# Substitutions in a minibinder against a bacterial hemerythrin domain-containing protein

A proline near the start of a helix marked the binding site on the target, a bacterial hemerythrin domain-containing protein. Mostly nonpolar side chains surrounded it, with a lysine and an arginine toward the margins. The binder was a helical protein of 93 residues. All structures and binding effects reported here came from computational models of the complex, and none was measured.

Target sequence: MTAAQSLDEPGCNTDDMLMVHGLMRLVFRDAEKLVRAAGPGDPERASTLGQHVLEIADGLHRHHTGEDQLLWDQLSSKSPGCAIHVGLMKRQHAAMGEALDRAEEAAAAWQRQPDEAHRAAVLASLENVNALLNEHLGDEERLILPTAGQVFTQREWNRLGDHGRAAIPKNRMFIQLGFILDSMPPDVGRQFLAEALPAPARVLYRLIGRRQYIAHRRRVYGALA

Starting binder sequence: RHRRFRRLARRLKDLYDRLKRDDDDDDDDTTSILQFLEHLLHLVESGDIDAIFDALVDVLFNSDDDSDFYSANSDDYFEIVELLAAAYLEDDD

The two are predicted to dock like this:
Amino acid sequence: MTAAQSLDEPGCNTDDMLMVHGLMRLVFRDAEKLVRAAGPGDPERASTLGQHVLEIADGLHRHHTGEDQLLWDQLSSKSPGCAIHVGLMKRQHAAMGEALDRAEEAAAAWQRQPDEAHRAAVLASLENVNALLNEHLGDEERLILPTAGQVFTQREWNRLGDHGRAAIPKNRMFIQLGFILDSMPPDVGRQFLAEALPAPARVLYRLIGRRQYIAHRRRVYGALA
Amino acid sequence: RHRRFRRLARRLKDLYDRLKRDDDDDDDDTTSILQFLEHLLHLVESGDIDAIFDALVDVLFNSDDDSDFYSANSDDYFEIVELLAAAYLEDDD
């Protein structure tokens, strides 16, 4: 039986990042599909899906901001050989930030004028975001996470996760948790909950939060729910 | 809606009174949970269910690595969650 690794020795488990990436892949892929399937001239779908796009874009902005603030400088210091990869991540974050800004502008415009031209602009913006996102997440998982897992202590790595959780708007916590769990097999999701959340929080999600997520998902996904 | 809030407020007040009676020793952990319950009771009186969940998320999900306060009060927070869940689910029937 292997002894548990010390919180203060080099080495950490980076699987929480993979779970956040799974969430992001899921919600942006599905947002593109939902906008594509939306009917022409449908103010209710424009209002609902436009708001959804704004919310997931905000979440991705915050995720990248946390990495920009807490991850890159430490990684470059602990592993100078990673500096070229960190440079690539920063450039990809800047490009994605601009793409997200355009998607937010398009979504807000569609909510105000729910016509086909505005829907098509949202769709095009999401296609661009998804292309950039899939490339960026793949590069980060391949080029960053293995080295981060070797050189960060678990305590240092936990600060990034703690910052990420604190950045989630309180009224989005259950929604985001529901999407994270839907992005993974059920047994993996149950283990994630047991490791990440204390018992009262797990019960709060099971009895109340999951119901709120399902209702939110039905509203956003409609027929594709 | 009024029924679940009235019932919830009564149950939270009963919990508060029970914990207050047992807190004759000025335990810091008990004082903190009593303050949280006072906050919850105010929120229930205003009928702001979203603020109630925001307060719970703040306490239960946003603890740092040194969450001894949270661990020491786990049973009391568990009871609060159960009371809120029972009240919340009454309107689904």
């Amino acid at each position: 039986m292997t002894a548990a690794q010390s919180l203060d020795e080099p080495g950490c488990n980076t699987d929480d990042m993979l779970m956040v990436h799974g969430l992001m892949r899921l919600v942006f892929r599905d947002a593109e599909k939902l906008v594509r399937a939306a009917g022409p001239g449908d103010p209710e779908r424009a209002s609902t899906l436009g708001q959804h796009v704004l919310e997931i874009a905000d979440g991705l902005h915050r995720h990248h901001t946390g990495e920009d603030q807490l991850l890159w400088d430490q990684l470059s210091s602990k592993s100078p050989g990673c500096a070229i990869h960190v440079g690539l991540m920063k450039r990809q974050h800047a490009a994605m930030g601009e793409a997200l800004d355009r998607a937010e502008e398009a979504a807000a415009a569609w909510q105000r004028q729910p016509d086909e031209a505005h829907r098509a602009a949202v769709l095009a913006s999401l296609e661009n975001v998804n292309a950039l996102l899939n490339e960026h997440l793949g590069d980060e998982e391949r080029l960053i996470l293995p080295t981060a897992g070797q050189v960060f202590t678990q305590r240092e790595w936990n600060r990034l996760g703690d910052h990420g959780r604190a950045a989630i708007p309180k009224n989005r916590m259950f929604i985001q948790l529901g999407f994270i769990l839907d992005s993974m097999p059920p047994d993996v999701g149950r283990q994630f909950l047991a490791e990440a959340l204390p018992a009262p929080a797990r019960v709060l999600y099971r009895l109340i939060g999951r119901r709120q997520y399902i209702a939110h998902r039905r509203r956003v996904y409609g027929a594709l729910a | 809606r009024h029924r679940r809030f009235r019932r919830l407020a009564r149950r939270l007040k009963d919990l508060y009174d029970r914990l207050k009676r047992d807190d004759d020793d000025d335990d810091d952990d008990t004082t903190s949970i009593l303050q949280f319950l006072e906050h919850l009771l105010h929120l229930v009186e205003s009928g702001d269910i979203d603020a109630i969940f925001d307060a719970l998320v703040d306490v239960l999900f946003n603890s740092d690595d040194d969450s001894d306060f949270y661990s020491a009060n786990s049973d009391d927070y568990f009871e609060i969650v159960e009371l809120l869940a029972a009240a919340y689910l009454e309107d689904d029937d």

In the starting model, the binder's third helix lay against target Lys170, Met173, Phe174 and the stretch around that proline, Pro200. Its fourth helix ran from target Pro198 to Arg211. Each mutant was built on the current lead, initially the starting design, and compared with it.

## Leu60→Phe

Leu60→Phe was predicted to weaken binding. In the binder's third helix, Leu60 had rested on target Pro200 and Ala201, whereas the mutant could not be placed reliably. Phenylalanine is also nonpolar, so the size or rigidity of its ring was the likelier problem.

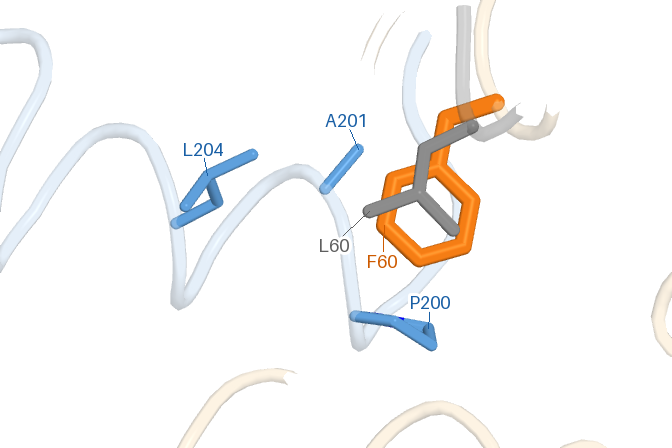
Leu60→Phe is shown beside target Pro200, Ala201 and Leu204, with the old side chain gray, the new one orange and target residues blue. Each close-up shows one of several predicted models, with close polar atoms joined by dashes; only those that persist from model to model count as bonds in the text.

## His42→Ala

His42→Ala left predicted binding essentially unchanged. Neither side chain at this position in the binder's second helix made lasting contact with the target, which was consistent with the imidazole ring being dispensable. The substitution was not kept.

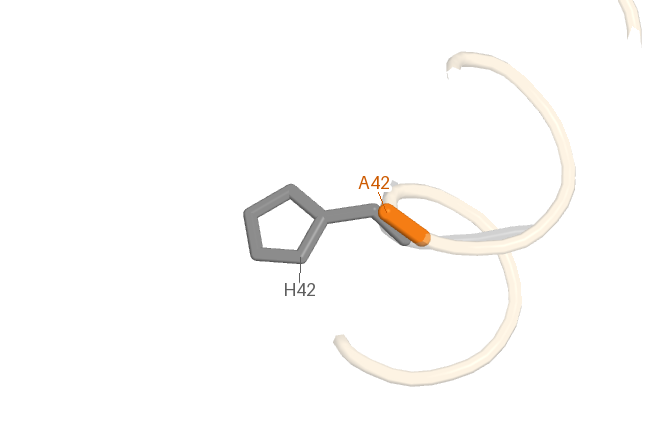
His42→Ala is shown with no target residue near enough to be drawn.

## Tyr70→Phe

With Tyr70→Phe, predicted binding was weaker. Tyr70, in the binder's fourth helix, had lain against target Pro198, and the mutant's placement was uncertain. Only a hydroxyl group was removed, but no hydrogen bond to the target had been identified for it, so the contacts did not explain the loss.

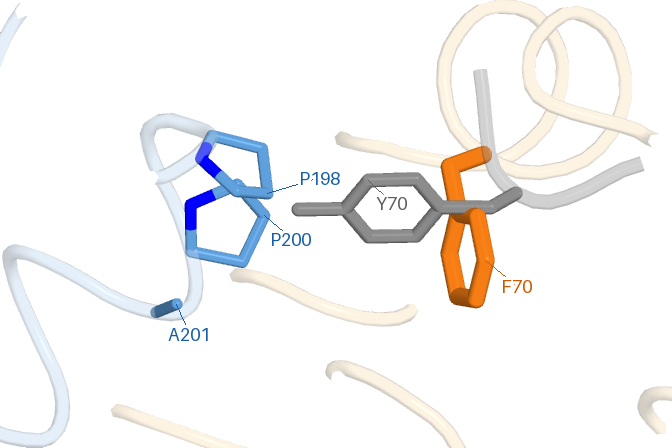
Tyr70→Phe, laid onto the earlier design's pose, is shown with target Pro198, Pro200 and Ala201.

## Tyr77→His

The Tyr77→His mutant was predicted to bind more weakly. Tyr77, also in the fourth helix, had covered target Pro200, but no dependable arrangement emerged with histidine. Aromatic faces pair well with proline rings, and the smaller, more polar imidazole may have been a poorer partner.

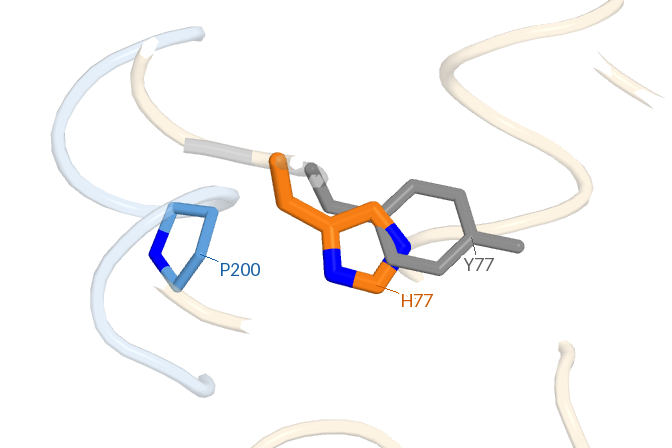
Tyr77→His is shown next to target Pro200.

## Asp65→Asn/Tyr77→Trp

Asp65→Asn/Tyr77→Trp was predicted to stabilize the complex and became the current lead. Binder loop position 65 stayed clear of the target, while Trp77 preserved the contact with Pro200. Binder Leu60 also reached target Leu204, and binder Val81 reached Pro200. The broader indole ring plausibly covered the proline better, although the removal of charge at position 65 could also have contributed.

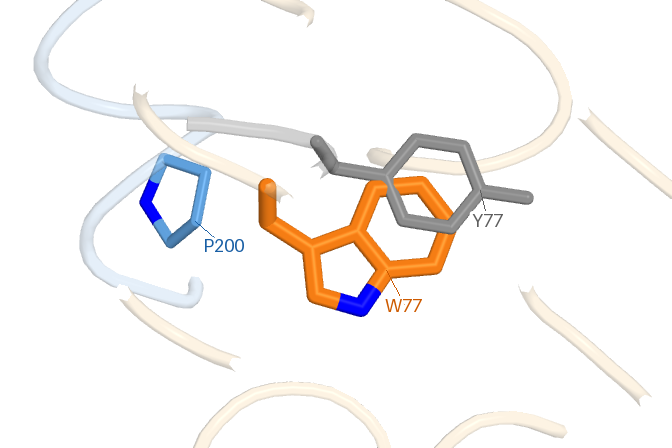
Tyr77→Trp is shown next to target Pro200.

## Asp66→Met

Asp66→Met was predicted to destabilize the complex severely. Asp66 sat in a binder loop without persistent target contact, yet the mutant had no well-defined binding position. Aspartate often shapes turns by hydrogen bonding to nearby backbone, so an effect on the binder's own conformation was possible.

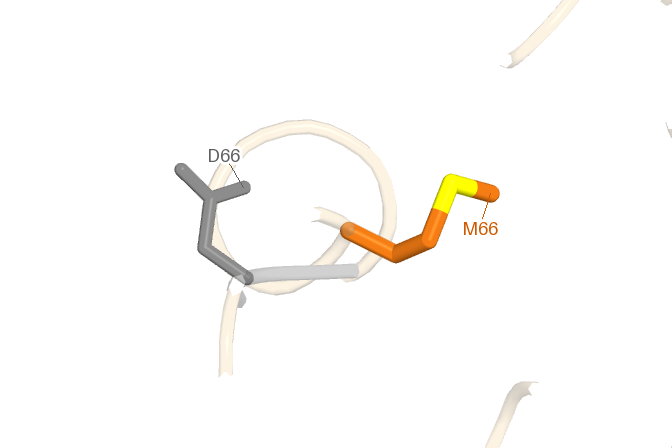
Asp66→Met is shown with no target residue within drawing range.

## Asn65→Phe/Asp66→Met

Predicted binding was much weaker for Asn65→Phe/Asp66→Met. Two polar loop residues that had not engaged the target became hydrophobic, and the binder again could not be positioned with confidence. Met66 alone had produced a large loss, so the result showed only that Phe65 did not rescue it.

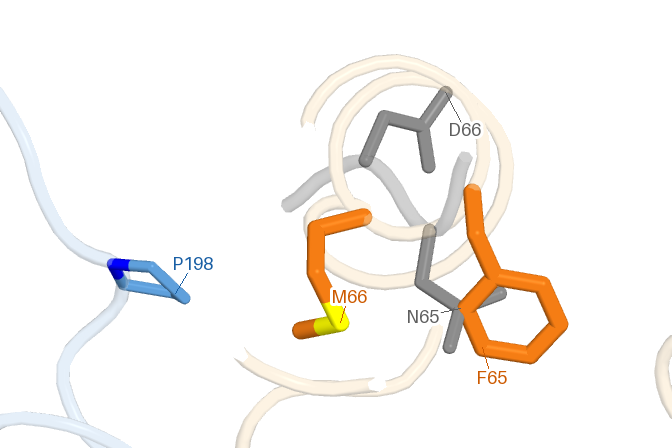
Asn65→Phe/Asp66→Met is shown near target Pro198.

## Asp22→Glu/Phe53→Ile

The Asp22→Glu/Phe53→Ile mutant was predicted to bind more tightly and replaced the current lead. Position 22, in the binder's first helix, remained outside the interface. In the third helix, Phe53 had by this stage contacted target Phe174 and Ile208. Ile53 kept Phe174, and binder Leu84 now met Ile208. The smaller side chain may have let the helices settle more closely against the target, but its effect was not separated from that of Glu22.

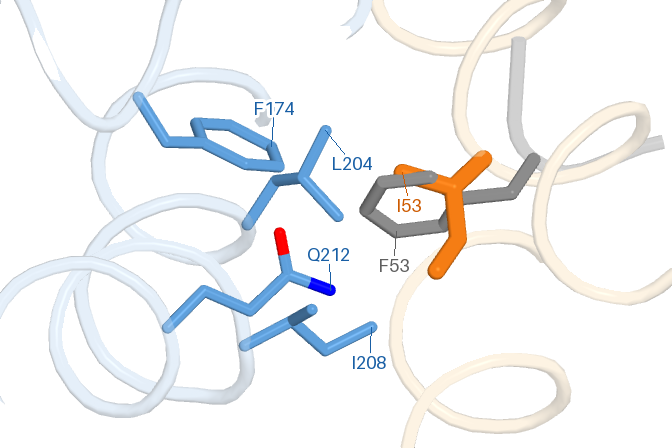
Phe53→Ile is shown among target Phe174, Leu204, Ile208 and Gln212.

## Ile53→Leu/Leu56→Glu

Ile53→Leu/Leu56→Glu was predicted to weaken binding greatly. Leu53 contacted target Ile208 instead of Phe174, and binder Leu84 lost its contact with Ile208. Glu56 still lay against target Leu204, as Leu56 had. Placing a carboxylate on that nonpolar surface was probably costly, though the shift at position 53 may have added to the loss.

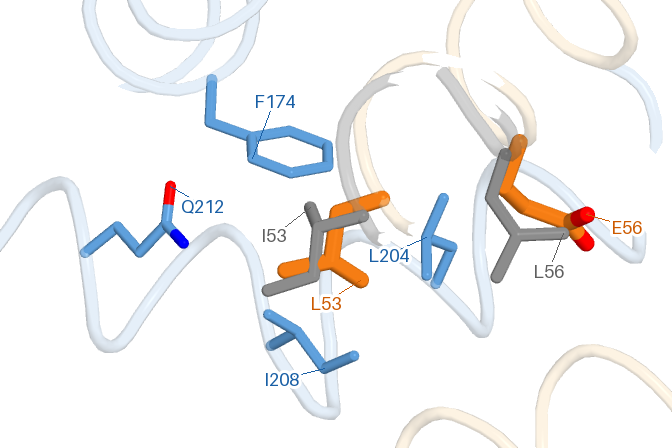
Ile53→Leu/Leu56→Glu is shown with target Phe174, Leu204, Ile208 and Gln212.

## Arg11→Gln

Arg11→Gln was predicted to strengthen binding and was carried forward. The substitution removed a positive charge from the binder's first helix, where neither residue maintained contact with the target. The interface contacts offered no explanation for the gain.

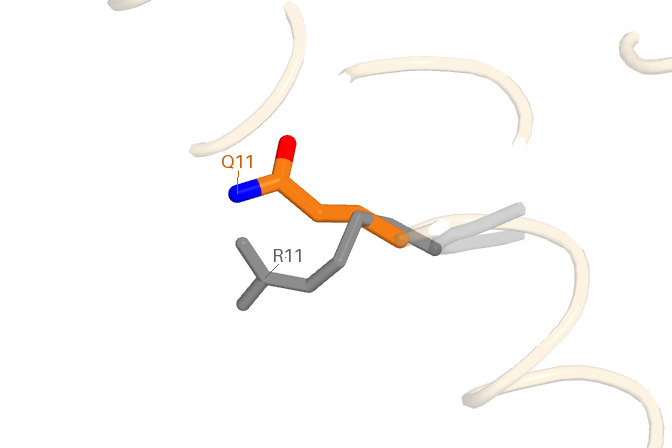
Arg11→Gln is shown with no target residue close enough to appear.

## Leu60→Asp/Leu84→Ser

For Leu60→Asp/Leu84→Ser, predicted binding was far weaker. Binder Leu60 had been seated against target Pro200, Ala201 and Leu204, and Leu84, in the fourth helix, against Ile208. The mutant yielded no reliable model of the complex. Both replacements were shorter and polar, and probably left nonpolar surface poorly covered.

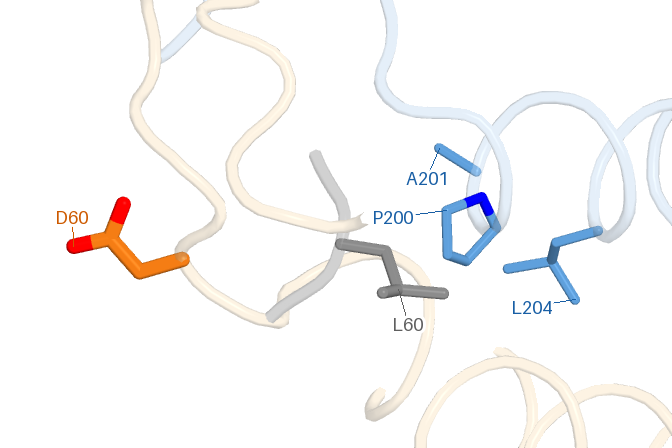
Leu60→Asp, laid onto the earlier design's pose, is shown with target Pro200, Ala201 and Leu204.

## Asp54→Gln/Ala85→Met

Asp54→Gln/Ala85→Met was predicted to destabilize the complex markedly. In the binder's third helix, Gln54 retained the aspartate's contact with target Lys170 and added a hydrogen bond to its backbone. In the fourth, Ala85 had touched both Leu207 and Ile208, whereas Met85 touched only Leu207. Methionine may have been too long for this close approach, or the lost negative charge near Lys170 may have mattered. Either way, the new hydrogen bond did not compensate.

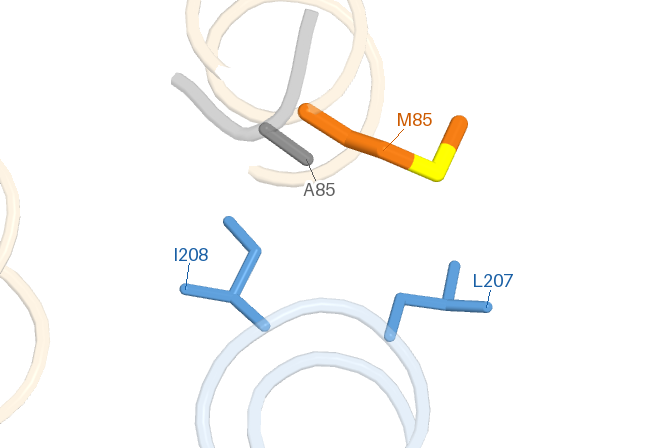
Ala85→Met is shown beside target Leu207 and Ile208.

## Ile53→Leu/Leu60→Gln

The Ile53→Leu/Leu60→Gln mutant was predicted to bind much more weakly. Its position on the target was uncertain, so neither the contact of residue 53 with Phe174 nor those of residue 60 around Pro200 could be confirmed. Even an uncharged amide may have been too polar at position 60, although Leu53 confounded the comparison.

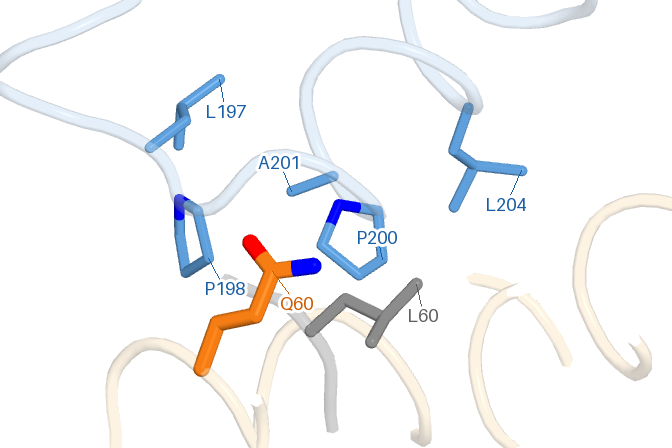
Leu60→Gln is shown with target Leu197, Pro198, Pro200, Ala201 and Leu204.

## Leu60→Lys/Leu89→Arg

A large loss of predicted binding followed Leu60→Lys/Leu89→Arg, and no convincing arrangement of the complex was found. Lysine introduced a charge where Leu60 had met nonpolar target residues. Leu89, in the binder's fourth helix, had lain along target Arg211, which an arginine might repel. Either change could have been responsible.

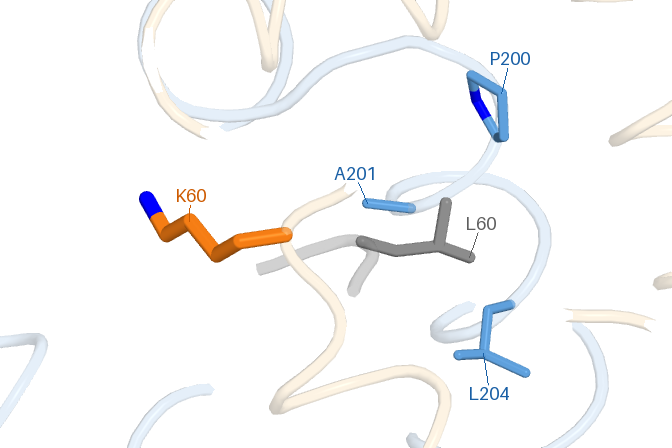
Leu60→Lys, laid onto the earlier design's pose, is shown with target Pro200, Ala201 and Leu204.

## Ile53→Leu/Asp92→Ser

Ile53→Leu/Asp92→Ser was predicted to weaken binding. Leu53 again exchanged target Phe174 for Ile208. At the end of the binder's fourth helix, Ser92 lost the salt bridge that aspartate had formed with target Arg211. Binder Tyr88 gained a hydrogen bond to target Gln212, apparently too little to offset these changes.

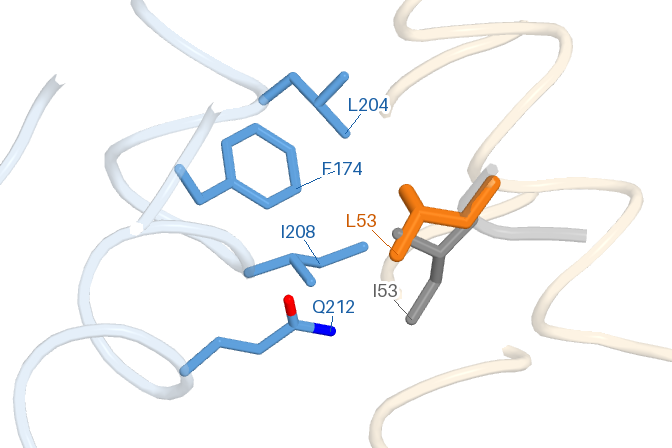
Ile53→Leu is shown among target Phe174, Leu204, Ile208 and Gln212.

## Leu56→Phe/Asp92→His

Leu56→Phe/Asp92→His was predicted to destabilize the complex substantially. Phe56 only grazed target Leu204, which Leu56 had met firmly, and binder Leu60 lost its contact with the same residue. His92 gave up the salt bridge to Arg211, while binder Tyr88 gained packing and a hydrogen bond with target Gln212. The bulky ring may have held the third helix away from Leu204, compounding the loss of the charge pair.

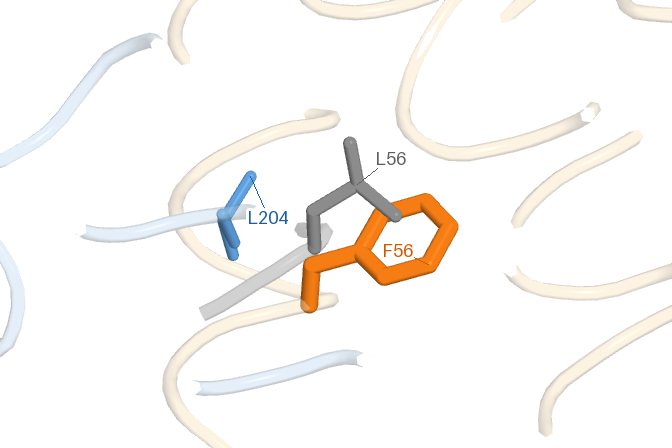
Leu56→Phe is shown next to target Leu204.

## Asp54→Glu/Leu84→Val

Predicted binding was stronger with Asp54→Glu/Leu84→Val, which became the current lead. Asp54 had rested against target Lys170, whereas Glu54 only brushed Lys170 and Asn171. Val84 likewise made lighter contact with target Ile208 than leucine had. These looser contacts did not account for the gain. Glutamate's greater helix propensity or relief of crowding at position 84 may have helped.

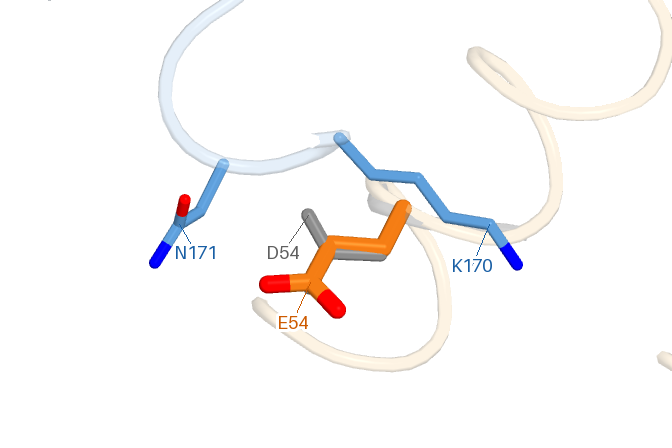
Asp54→Glu is shown near target Lys170 and Asn171.

## Glu54→Asn/Leu60→Asp

The Glu54→Asn/Leu60→Asp mutant was predicted to bind far more weakly. Asn54 made fuller contact with target Lys170 than glutamate had, but carried no complementary charge. Asp60 kept only Ala201, losing Pro200 and Leu204. Together with the other polar replacements of Leu60, this suggested a need for nonpolar coverage there, although each had been paired with a second substitution.

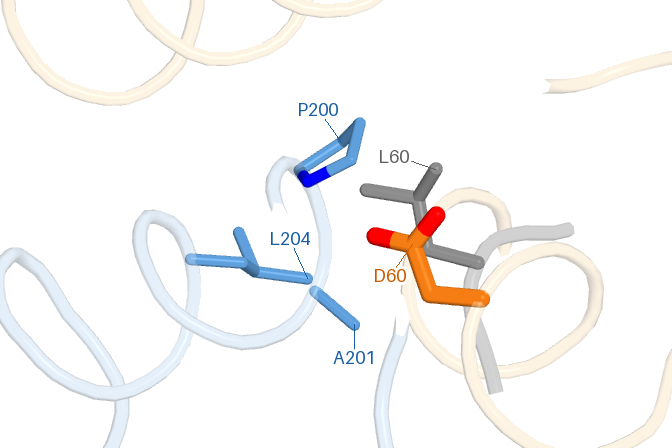
Leu60→Asp is shown with target Pro200, Ala201 and Leu204.

## Final design

The best design carried Arg11→Gln/Asp22→Glu/Phe53→Ile/Asp54→Glu/Asp65→Asn/Tyr77→Trp/Leu84→Val. It was predicted to bind far more tightly than the starting design, and its interface was modelled with confidence.

Final binder sequence: RHRRFRRLARQLKDLYDRLKREDDDDDDDTTSILQFLEHLLHLVESGDIDAIIEALVDVLFNSDNDSDFYSANSDDWFEIVELVAAAYLEDDD

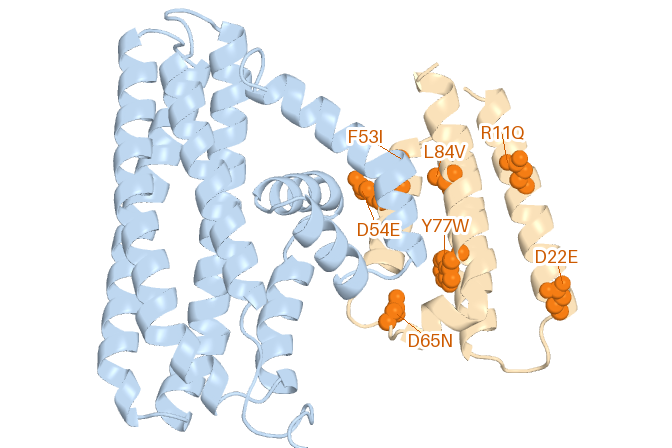
The whole final complex is shown with the target pale blue, the binder pale orange and side chains that differ from the start as orange spheres.

## What the predictions favored

The predictions favored a nonpolar face spread over two binder helices. On the third helix, Leu60 covered target Pro200, Ala201 and Leu204, Leu56 adjoined it on Leu204, and Ile53 reached Phe174 and, in the final model, Ile208. Medium-sized aliphatic side chains suited these positions. Binder Val57 and Phe61 covered Met173 and Phe174, and Asp58 formed a salt bridge with Lys170, though none of the three was varied.

On the fourth helix, the models favored aromatic rings against the target's prolines: Tyr70 on Pro198, and Trp77 with the unvaried Phe78 on Pro200. Binder Val81, Ala85, Tyr88 and Leu89 continued the nonpolar surface from target Val203 to Arg211. Both mutants lacking Asp92 lost predicted binding, but its salt bridge was absent from the final model, so the need for an acid there remained uncertain.

Single substitutions argued against phenylalanine at binder positions 60 and 70, histidine at 77 and methionine at loop position 66. Paired substitutions argued less directly against polar or charged residues at 60, glutamate or phenylalanine at 56, leucine at 53 and a long side chain at 85. In these predictions, added hydrogen bonds at the margins did not make up for disturbed nonpolar packing.